# Fitting a helical minibinder to a PAS domain protein

The target, a PAS domain S-box protein from Sphingomonadaceae, poses a mixed chemical problem. Its strands expose nonpolar side chains among polar ones, while nearby loops and helices carry charged groups. A binder must match both kinds of surface well enough to make up for the water it displaces.

Target sequence: MPAAHCVSSLEGVILQADQAFLDLLKRGESDVIGASFRDITDPRDLQRSVDMLAMLEDGAAPLRFQKRYLRPDGTTIAANLLVTRFSDPDRLIATLFWRDNGRQLPPARLWATALSIRHVHETRVRLFGPDLSTDPIGSILIGVYLAEAEGRSIGISQIAAYAGIARSTTQRWVAVLQQRGIIERDGDPTIDLLLTQSGLQRVEAMLATVYDAPDAAVMVA

The starting binder has three helices and 67 residues: MSQEELKEEAFAVYKKAVKGVKDLKRVIRIFQYYTQVYTLLEFNFDGSEAIKRRVRRAIKEFERRVS

Predicted starting complex, target first:
Amino acid sequence: MPAAHCVSSLEGVILQADQAFLDLLKRGESDVIGASFRDITDPRDLQRSVDMLAMLEDGAAPLRFQKRYLRPDGTTIAANLLVTRFSDPDRLIATLFWRDNGRQLPPARLWATALSIRHVHETRVRLFGPDLSTDPIGSILIGVYLAEAEGRSIGISQIAAYAGIARSTTQRWVAVLQQRGIIERDGDPTIDLLLTQSGLQRVEAMLATVYDAPDAAVMVA
Amino acid sequence: MSQEELKEEAFAVYKKAVKGVKDLKRVIRIFQYYTQVYTLLEFNFDGSEAIKRRVRRAIKEFERRVS
């Protein structure tokens, strides 16, 4: 699921943001750091956003709400916010969840689609044998996506077992995907592979194509 | 354990990990890890024993990563 993160002062001045946040707003770091969230919030949502954040107490359970952000080109993007507040030092810490323009699916639907693709692959192996069912790139992408969506660690050996391919072959394909900016390694690369933000966006776009087909709606009666 | 109890447990790990951290890039990294667990609990949770076991494992892994 695509997510972006920022840290702000209690007054709403943005102090730090990740690259996903900059990409989401189509703004440069110098335009975001030091700006107020008021400057990037759609005016229709501004007062409600201010009121909700003012109610958030130090260390309280996360506050959730939806608001629209302004991009420099005048377009808006709706995001679901998850916000916490802490003292020492005083900060607001926010995650923004969003969907790209066009057809966007709930995370639960994308996860279910990834499970179905894995099931179909396993069925292909059972019915046609592993040598007629090889899909190393697809298996790596689905395996890493599912691990991340399920909060599991996954490494080379687990992906190789799932894909039905040699560990050395898996390492070579992972290196290609890493060089192309689709996968990154976090900590020990033998046990911790992750999709990059770009990789996650591409995998979710791929999963969403299941729901782009008009024939999927034919069963509504 | 209920979904809400698991959410409270995940938040407790996050809260402890972020306390006193002055490096804002580290704060964002901690929250990125928390978000992975939160997404599982909020969007993928069906109440089954299988998902509860996966969530508990995810919380332990989160704790390991931020310790």
């Amino acid at each position: 699921m695509p997510a972006a993160h920022c840290v702000s002062s209690l007054e709403g001045v943005i102090l730090q943001a990740d690259q996903a946040f900059l990409d989401l707003l189509k703004r440069g770091e110098s335009d975001v750091i030091g700006a107020s969230f008021r400057d990037i919030t759609d005016p229709r949502d501004l007062q409600r956003s201010v009121d909700m954040l003012a109610m958030l107490e130090d260390g309280a359970a996360p506050l959730r709400f939806q608001k629209r952000y302004l991009r420099p080109d005048g377009t808006t993007i709706a995001a679901n916010l998850l916000v916490t507040r802490f003292s020492d030092p005083d900060r607001l810490i926010a995650t923004l969840f969003w969907r790209d323009n066009g057809r966007q699916l709930p995370p639960a639907r994308l996860w279910a689609t990834a499970l179905s693709i894995r099931h179909v692959h396993e069925t292909r192996v059972r019915l046609f044998g592993p040598d007629l069912s090889t899909d190393p790139i697809g298996s790596i992408l689905i395996g890493v996506y599912l691990a991340e969506a399920e909060g599991r660690s996954i490494g080379i050996s687990q992906i190789a077992a799932y894909a039905g391919i040699a560990r050395s072959t898996t390492q070579r394909w992972v290196a290609v995907l890493q060089q192309r900016g689709i996968i990154e390694r976090d900590g020990d690369p033998t046990i911790d592979l992750l999709l990059t933000q770009s990789g996650l966006q591409r995998v979710e776009a791929m999963l969403a194509t299941v729901y782009d087909a008009p024939d999927a709606a034919v069963m509504v009666a | 354990m209920s979904q809400e109890e698991l959410k409270e447990e995940a938040f407790a790990v996050y809260k402890k990990a972020v306390k006193g951290v002055k490096d804002l890039k580290r704060v964002i990294r901690i929250f990125q890890y928390y978000t992975q667990v939160y997404t599982l609990l909020e969007f993928n949770f069906d109440g089954s024993e299988a998902i509860k076991r996966r969530v508990r494992r995810a919380i332990k892994e989160f704790e390991r990563r931020v310790s």

All structures and binding changes described here come from computation, and none has been observed experimentally. Each variant makes one substitution in the parent sequence, meaning the best design up to that point, and is compared with it.

## Helix 3 and the end of helix 2

The first variant changes binder Glu61 to Arg in helix 3. The glutamate hydrogen-bonds to target Ser153 but lies near another negative charge, target Asp192. The variant ranks better. Arg61 forms a salt bridge with target Glu148 and rests against Leu194, while binder Ala50 and Arg53 gain contacts around target Glu150. Reversing the charge probably replaces repulsion with attraction, and the substitution is carried forward.

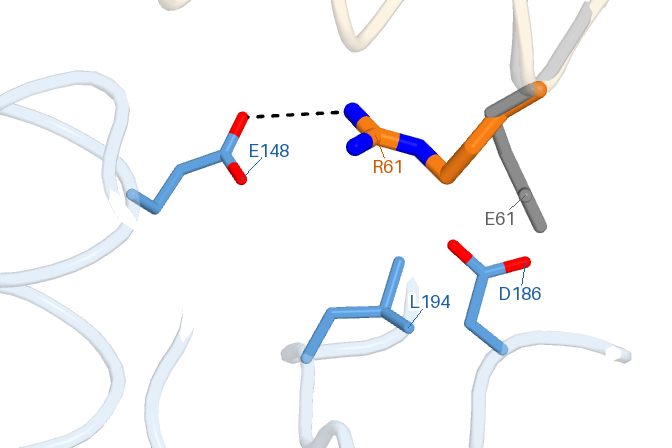
Glu61 to Arg near target Glu148, Asp186 and Leu194, with the old binder overlaid on the new pose, the old side chain gray, the new one orange and target residues blue. These views use one predicted model apiece and draw its polar contacts as dashes; the discussion ignores those that don't recur across predictions.

At the end of helix 2, where the binder's asparagine touches target Pro107, the substitution is Asn44 to Tyr. The result is a better predicted binder. Tyrosine keeps that contact and also reaches target Glu204 and the backbone of Met1, hydrogen-bonding to both. A long, rigid side chain with a polar tip may span a gap that asparagine cannot. Tyr44 joins the parent sequence.

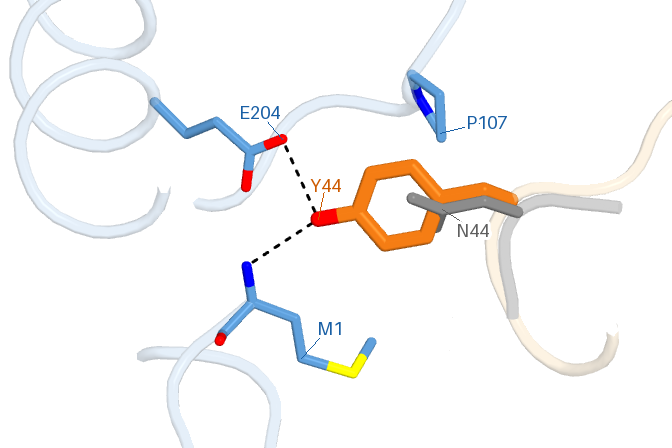
Asn44 to Tyr beside target Met1, Pro107 and Glu204.

## The binder's amino terminus

Changing binder Ser2 to Thr alters a residue with no lasting target contact. The substitution is predicted to be neutral. Threonine also stays clear of the target, so its extra methyl group presumably has nothing to act on. Ser2 stays.

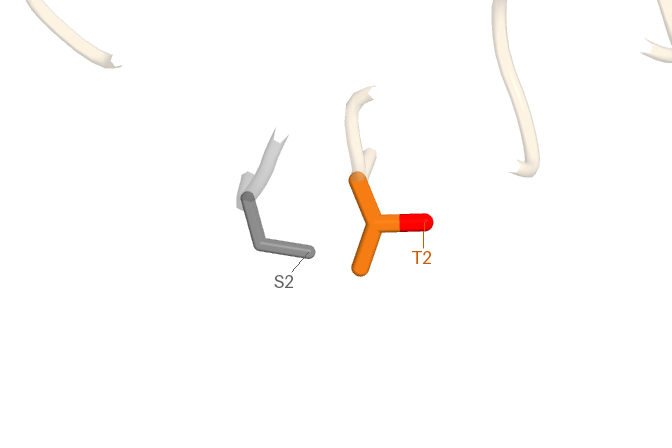
Ser2 to Thr, with no target residue near enough to show.

## The target's strands and adjoining loops

In the middle of helix 2, binder Phe31 to Ala removes a ring that lies against target Pro62, Leu82, Val83, Thr84, Ile93 and Ala94. This is predicted to stabilize the complex. Alanine only grazes target His5 and Ile93, so its own contacts do not explain the gain.

Elsewhere, binder Lys15 gains a hydrogen bond to the backbone of target Gly59, and the backbone of binder Val18 gains one to target Arg91, while binder Tyr14 loses its bond to target Thr84. Removing bulk may let the helices settle more comfortably on the strands. Ala31 is kept.

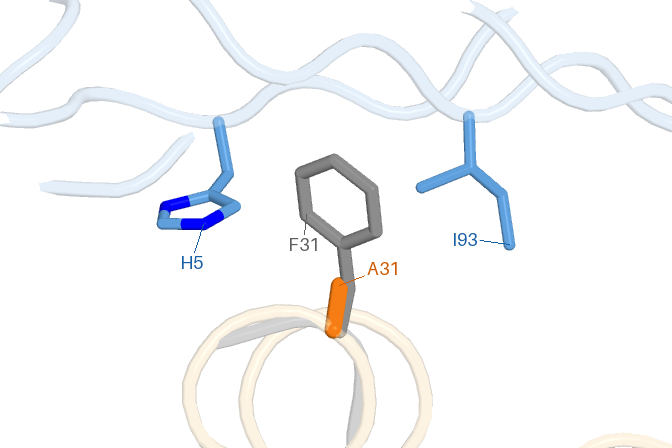
Phe31 to Ala near target His5 and Ile93, with the old binder overlaid on the new pose.

One helical turn earlier, binder Val27 to Ile enlarges a side chain touching target Val7 and Ile93. The variant ranks about level with the parent sequence. Isoleucine holds both contacts and extends to target Arg91, but valine apparently covers the useful nonpolar surface already, and it remains.

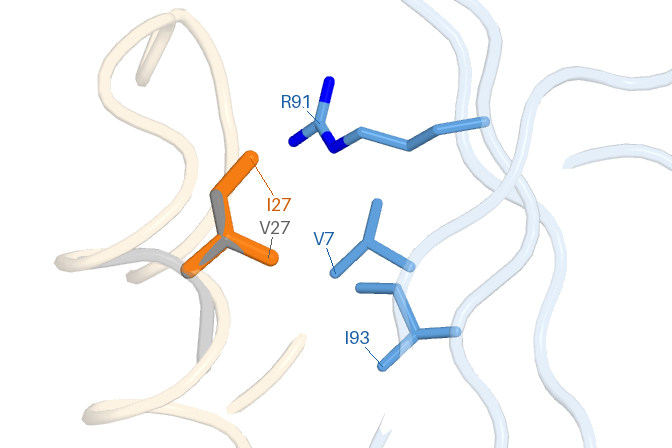
Val27 to Ile against target Val7, Arg91 and Ile93.

In the loop after helix 1, binder Gly20 to Tyr adds a ring where the backbone hydrogen-bonds to the backbone of target Asp88. Predicted binding hardly changes. The bond survives and the ring leans on that aspartate, probably a poor source of hydrophobic contact. The parent sequence keeps glycine.

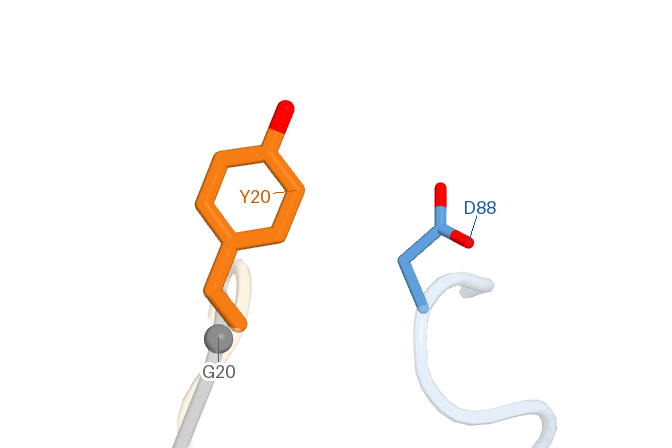
Gly20 to Tyr beside target Asp88.

Early in helix 2, binder Leu24 to Glu puts a charge on a position that contacts target Leu15 and Gln16. The predicted effect is neutral. Glutamate touches the same residues and target Val7, perhaps using its methylene groups while its charged tip stays in water. It is not adopted.

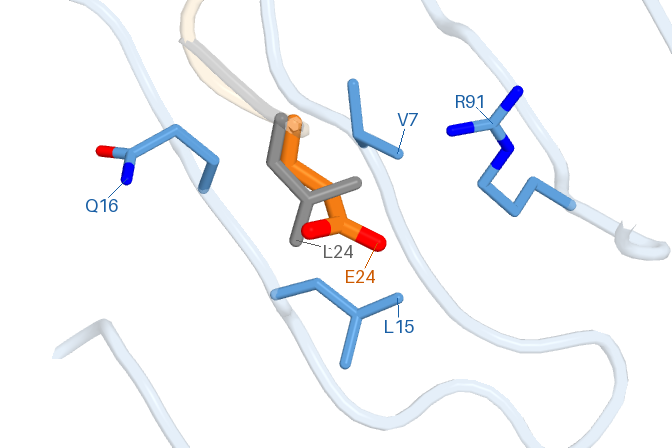
Leu24 to Glu near target Val7, Leu15, Gln16 and Arg91.

In helix 1, binder Phe11 to Pro replaces a ring nestled between the target's Gly59 to Pro62 loop and its Thr84 and Phe86. This variant ranks far worse. It cannot be placed reliably on the target, so no new contacts can be described. Proline lacks both the broad aromatic surface and the backbone NH that a helix uses, and either loss could be responsible. Phe11 is retained.

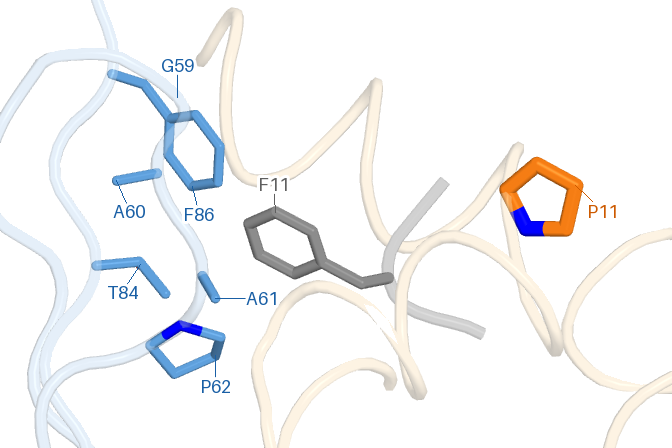
Phe11 to Pro, overlaid on the parent's pose, with target Gly59, Ala60, Ala61, Pro62, Thr84 and Phe86.

## Contacts with the target's helices

Binder Tyr44 to Arg revisits the end of helix 2, where tyrosine now rests on target Pro107 and hydrogen-bonds to Glu204. The substitution is predicted to be deleterious. Arginine still touches the proline and makes a salt bridge with the glutamate. Since tyrosine outranks both asparagine and arginine, its rigid ring may matter more than charge pairing, which carries a cost in lost hydration and flexibility. Tyr44 stays.

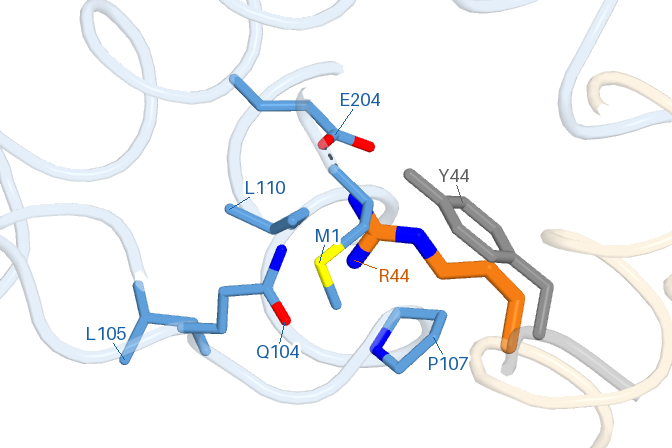
Tyr44 to Arg among target residues including Met1, Pro107 and Glu204.

On helix 3, binder Arg54 to Gln neutralizes a residue that lies along target Glu148 and Ala149 and pairs with the glutamate's charge. The variant is a poorer predicted binder. Glutamine preserves the packing but loses the salt bridge, and binder Ala50 loses contact with target Glu150. Positive charge seems to count here, so Arg54 remains.

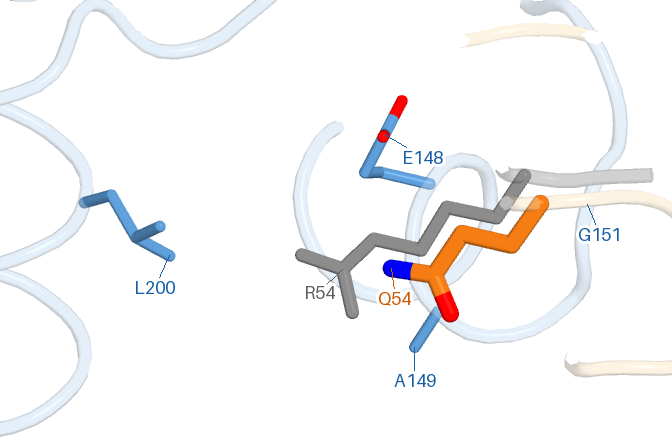
Arg54 to Gln near target Glu148, Ala149, Gly151 and Leu200.

## The strand surface around Thr84 and Ile93 of the target

Binder Ala31 to Tyr places a hydroxyl-bearing ring where alanine just brushes target His5 and Ile93. This is predicted to destabilize the complex greatly. Tyrosine contacts target His5, Ile93, Ala94 and Thr95 and hydrogen-bonds to the backbone of Leu82, but binder Phe11 loses contact with target Phe86.

Both aromatic residues tried here rank below alanine despite touching more of the target. A ring may act as a wedge that disturbs neighboring packing, and burying a hydroxyl could add to the cost. The parent sequence keeps Ala31.

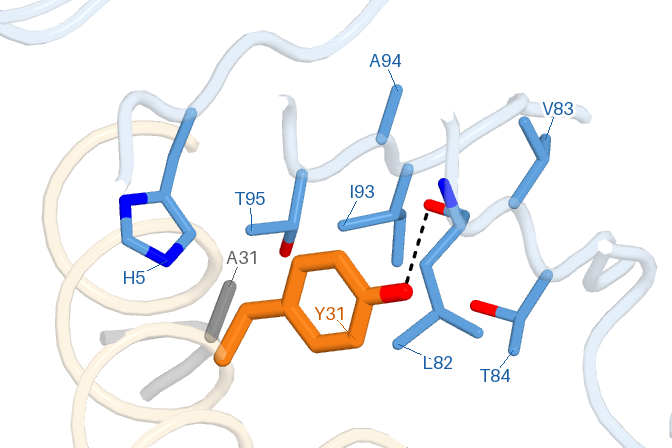
Ala31 to Tyr among target residues including His5, Leu82, Ile93 and Thr95.

In helix 1, binder Tyr14 to Leu shortens a side chain lying on target Thr84 and Phe86. The ranking is essentially unchanged. Leucine keeps only the contact with the phenylalanine, which suggests that nonpolar cover there is enough. Tyr14 is left in place.

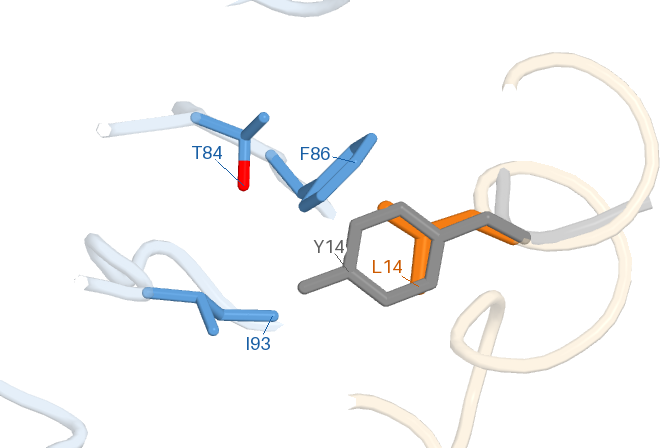
Tyr14 to Leu near target Thr84, Phe86 and Ile93.

## Edges of the interface

Binder Gln36 to Ser trims a helix 2 residue that contacts target Gln197. The change is predicted to be neutral. Serine scarcely reaches that residue, implying that the original contact contributes little. Gln36 stays.

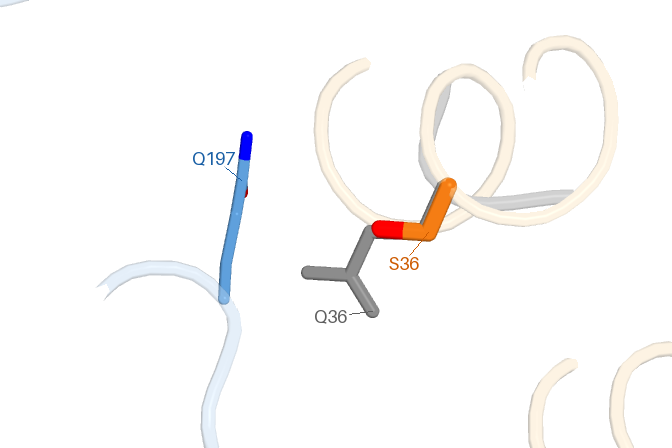
Gln36 to Ser beside target Gln197.

In the loop between helices 1 and 2, binder Val21 to Thr adds polarity to a residue only faintly touching target Asp88, Pro89 and Arg91. The two designs rank about equally. The threonine backbone hydrogen-bonds to target Arg91, but valine makes that bond in some models too, so the side chain probably matters little. Valine is retained.

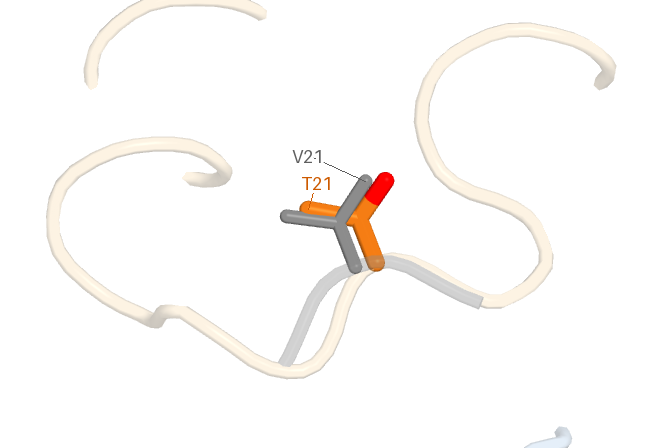
Val21 to Thr, with no target residue close enough to draw.

In the same loop, binder Lys19 to Arg conserves the charge of a residue that skims target Asp88 and Arg91. Predicted binding is much the same. Arginine makes similarly slight contact with target Asp58, Gly59 and Ser87, and neither side chain appears to find a firm partner. Lys19 remains.

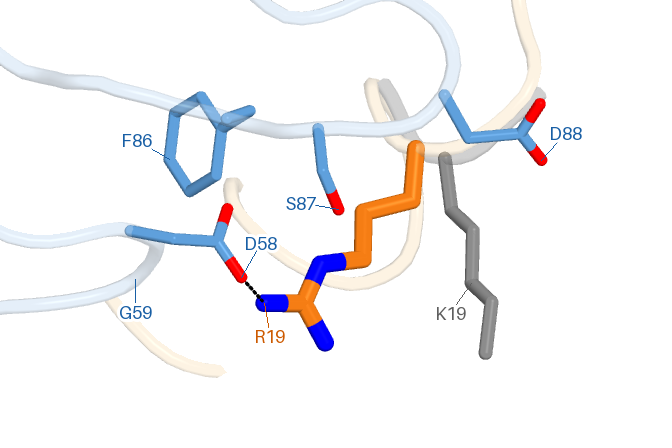
Lys19 to Arg near target Asp58, Gly59, Phe86, Ser87 and Asp88.

## The surface facing helix 3

Binder Arg61 to Glu restores the starting residue where arginine now pairs with target Glu148 and touches Asp186 and Leu194. The variant ranks worse. Glutamate recovers the hydrogen bond to target Ser153 but gives up the salt bridge. Binder Arg26 and Arg29 form new bridges to target Asp186 and Glu184, respectively, while binder Lys15 and Tyr44 lose hydrogen bonds. Both directions of this swap suggest that the acidic surroundings favor a positive residue, and Arg61 is kept.

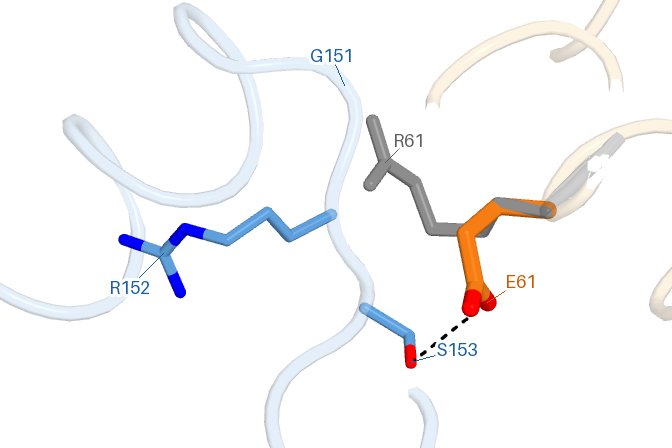
Arg61 to Glu near target Gly151, Arg152 and Ser153, with the old binder overlaid on the new pose.

## The whole interface

The best design combines Glu61 to Arg, Asn44 to Tyr and Phe31 to Ala. It ranks far better than the start, and its interface is predicted with confidence.

Final sequence: MSQEELKEEAFAVYKKAVKGVKDLKRVIRIAQYYTQVYTLLEFYFDGSEAIKRRVRRAIKRFERRVS

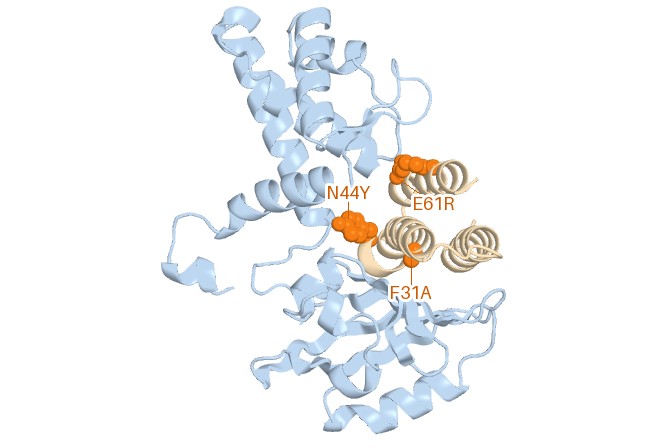
The final complex, with the target pale blue, the binder pale orange and side chains that differ from the start shown as orange spheres.

Against the target's strands, the predictions favor broad, mostly nonpolar cover from binder Phe11, Tyr14, Val18, Val27, Ile28 and Tyr38, with Gln32 and Thr35 supplying hydrogen bonds. Several of these roles rest on modelled contacts alone. Within that surface, position 31 does best when small, while leucine at 14 and isoleucine at 27 are tolerated.

At binder position 44, the predictions favor tyrosine reaching target Pro107 and Glu204. Along helix 3 they favor positive charge, notably Arg54 and Arg61, facing the acidic patch of target Glu148, Glu184, Asp186 and Asp192. The substitutions tried at binder positions 2, 19, 20, 21, 24 and 36 make little predicted difference. The choices to avoid, by these predictions, are proline at 11, an aromatic ring at 31, asparagine or arginine at 44, and loss of positive charge at 54 or 61.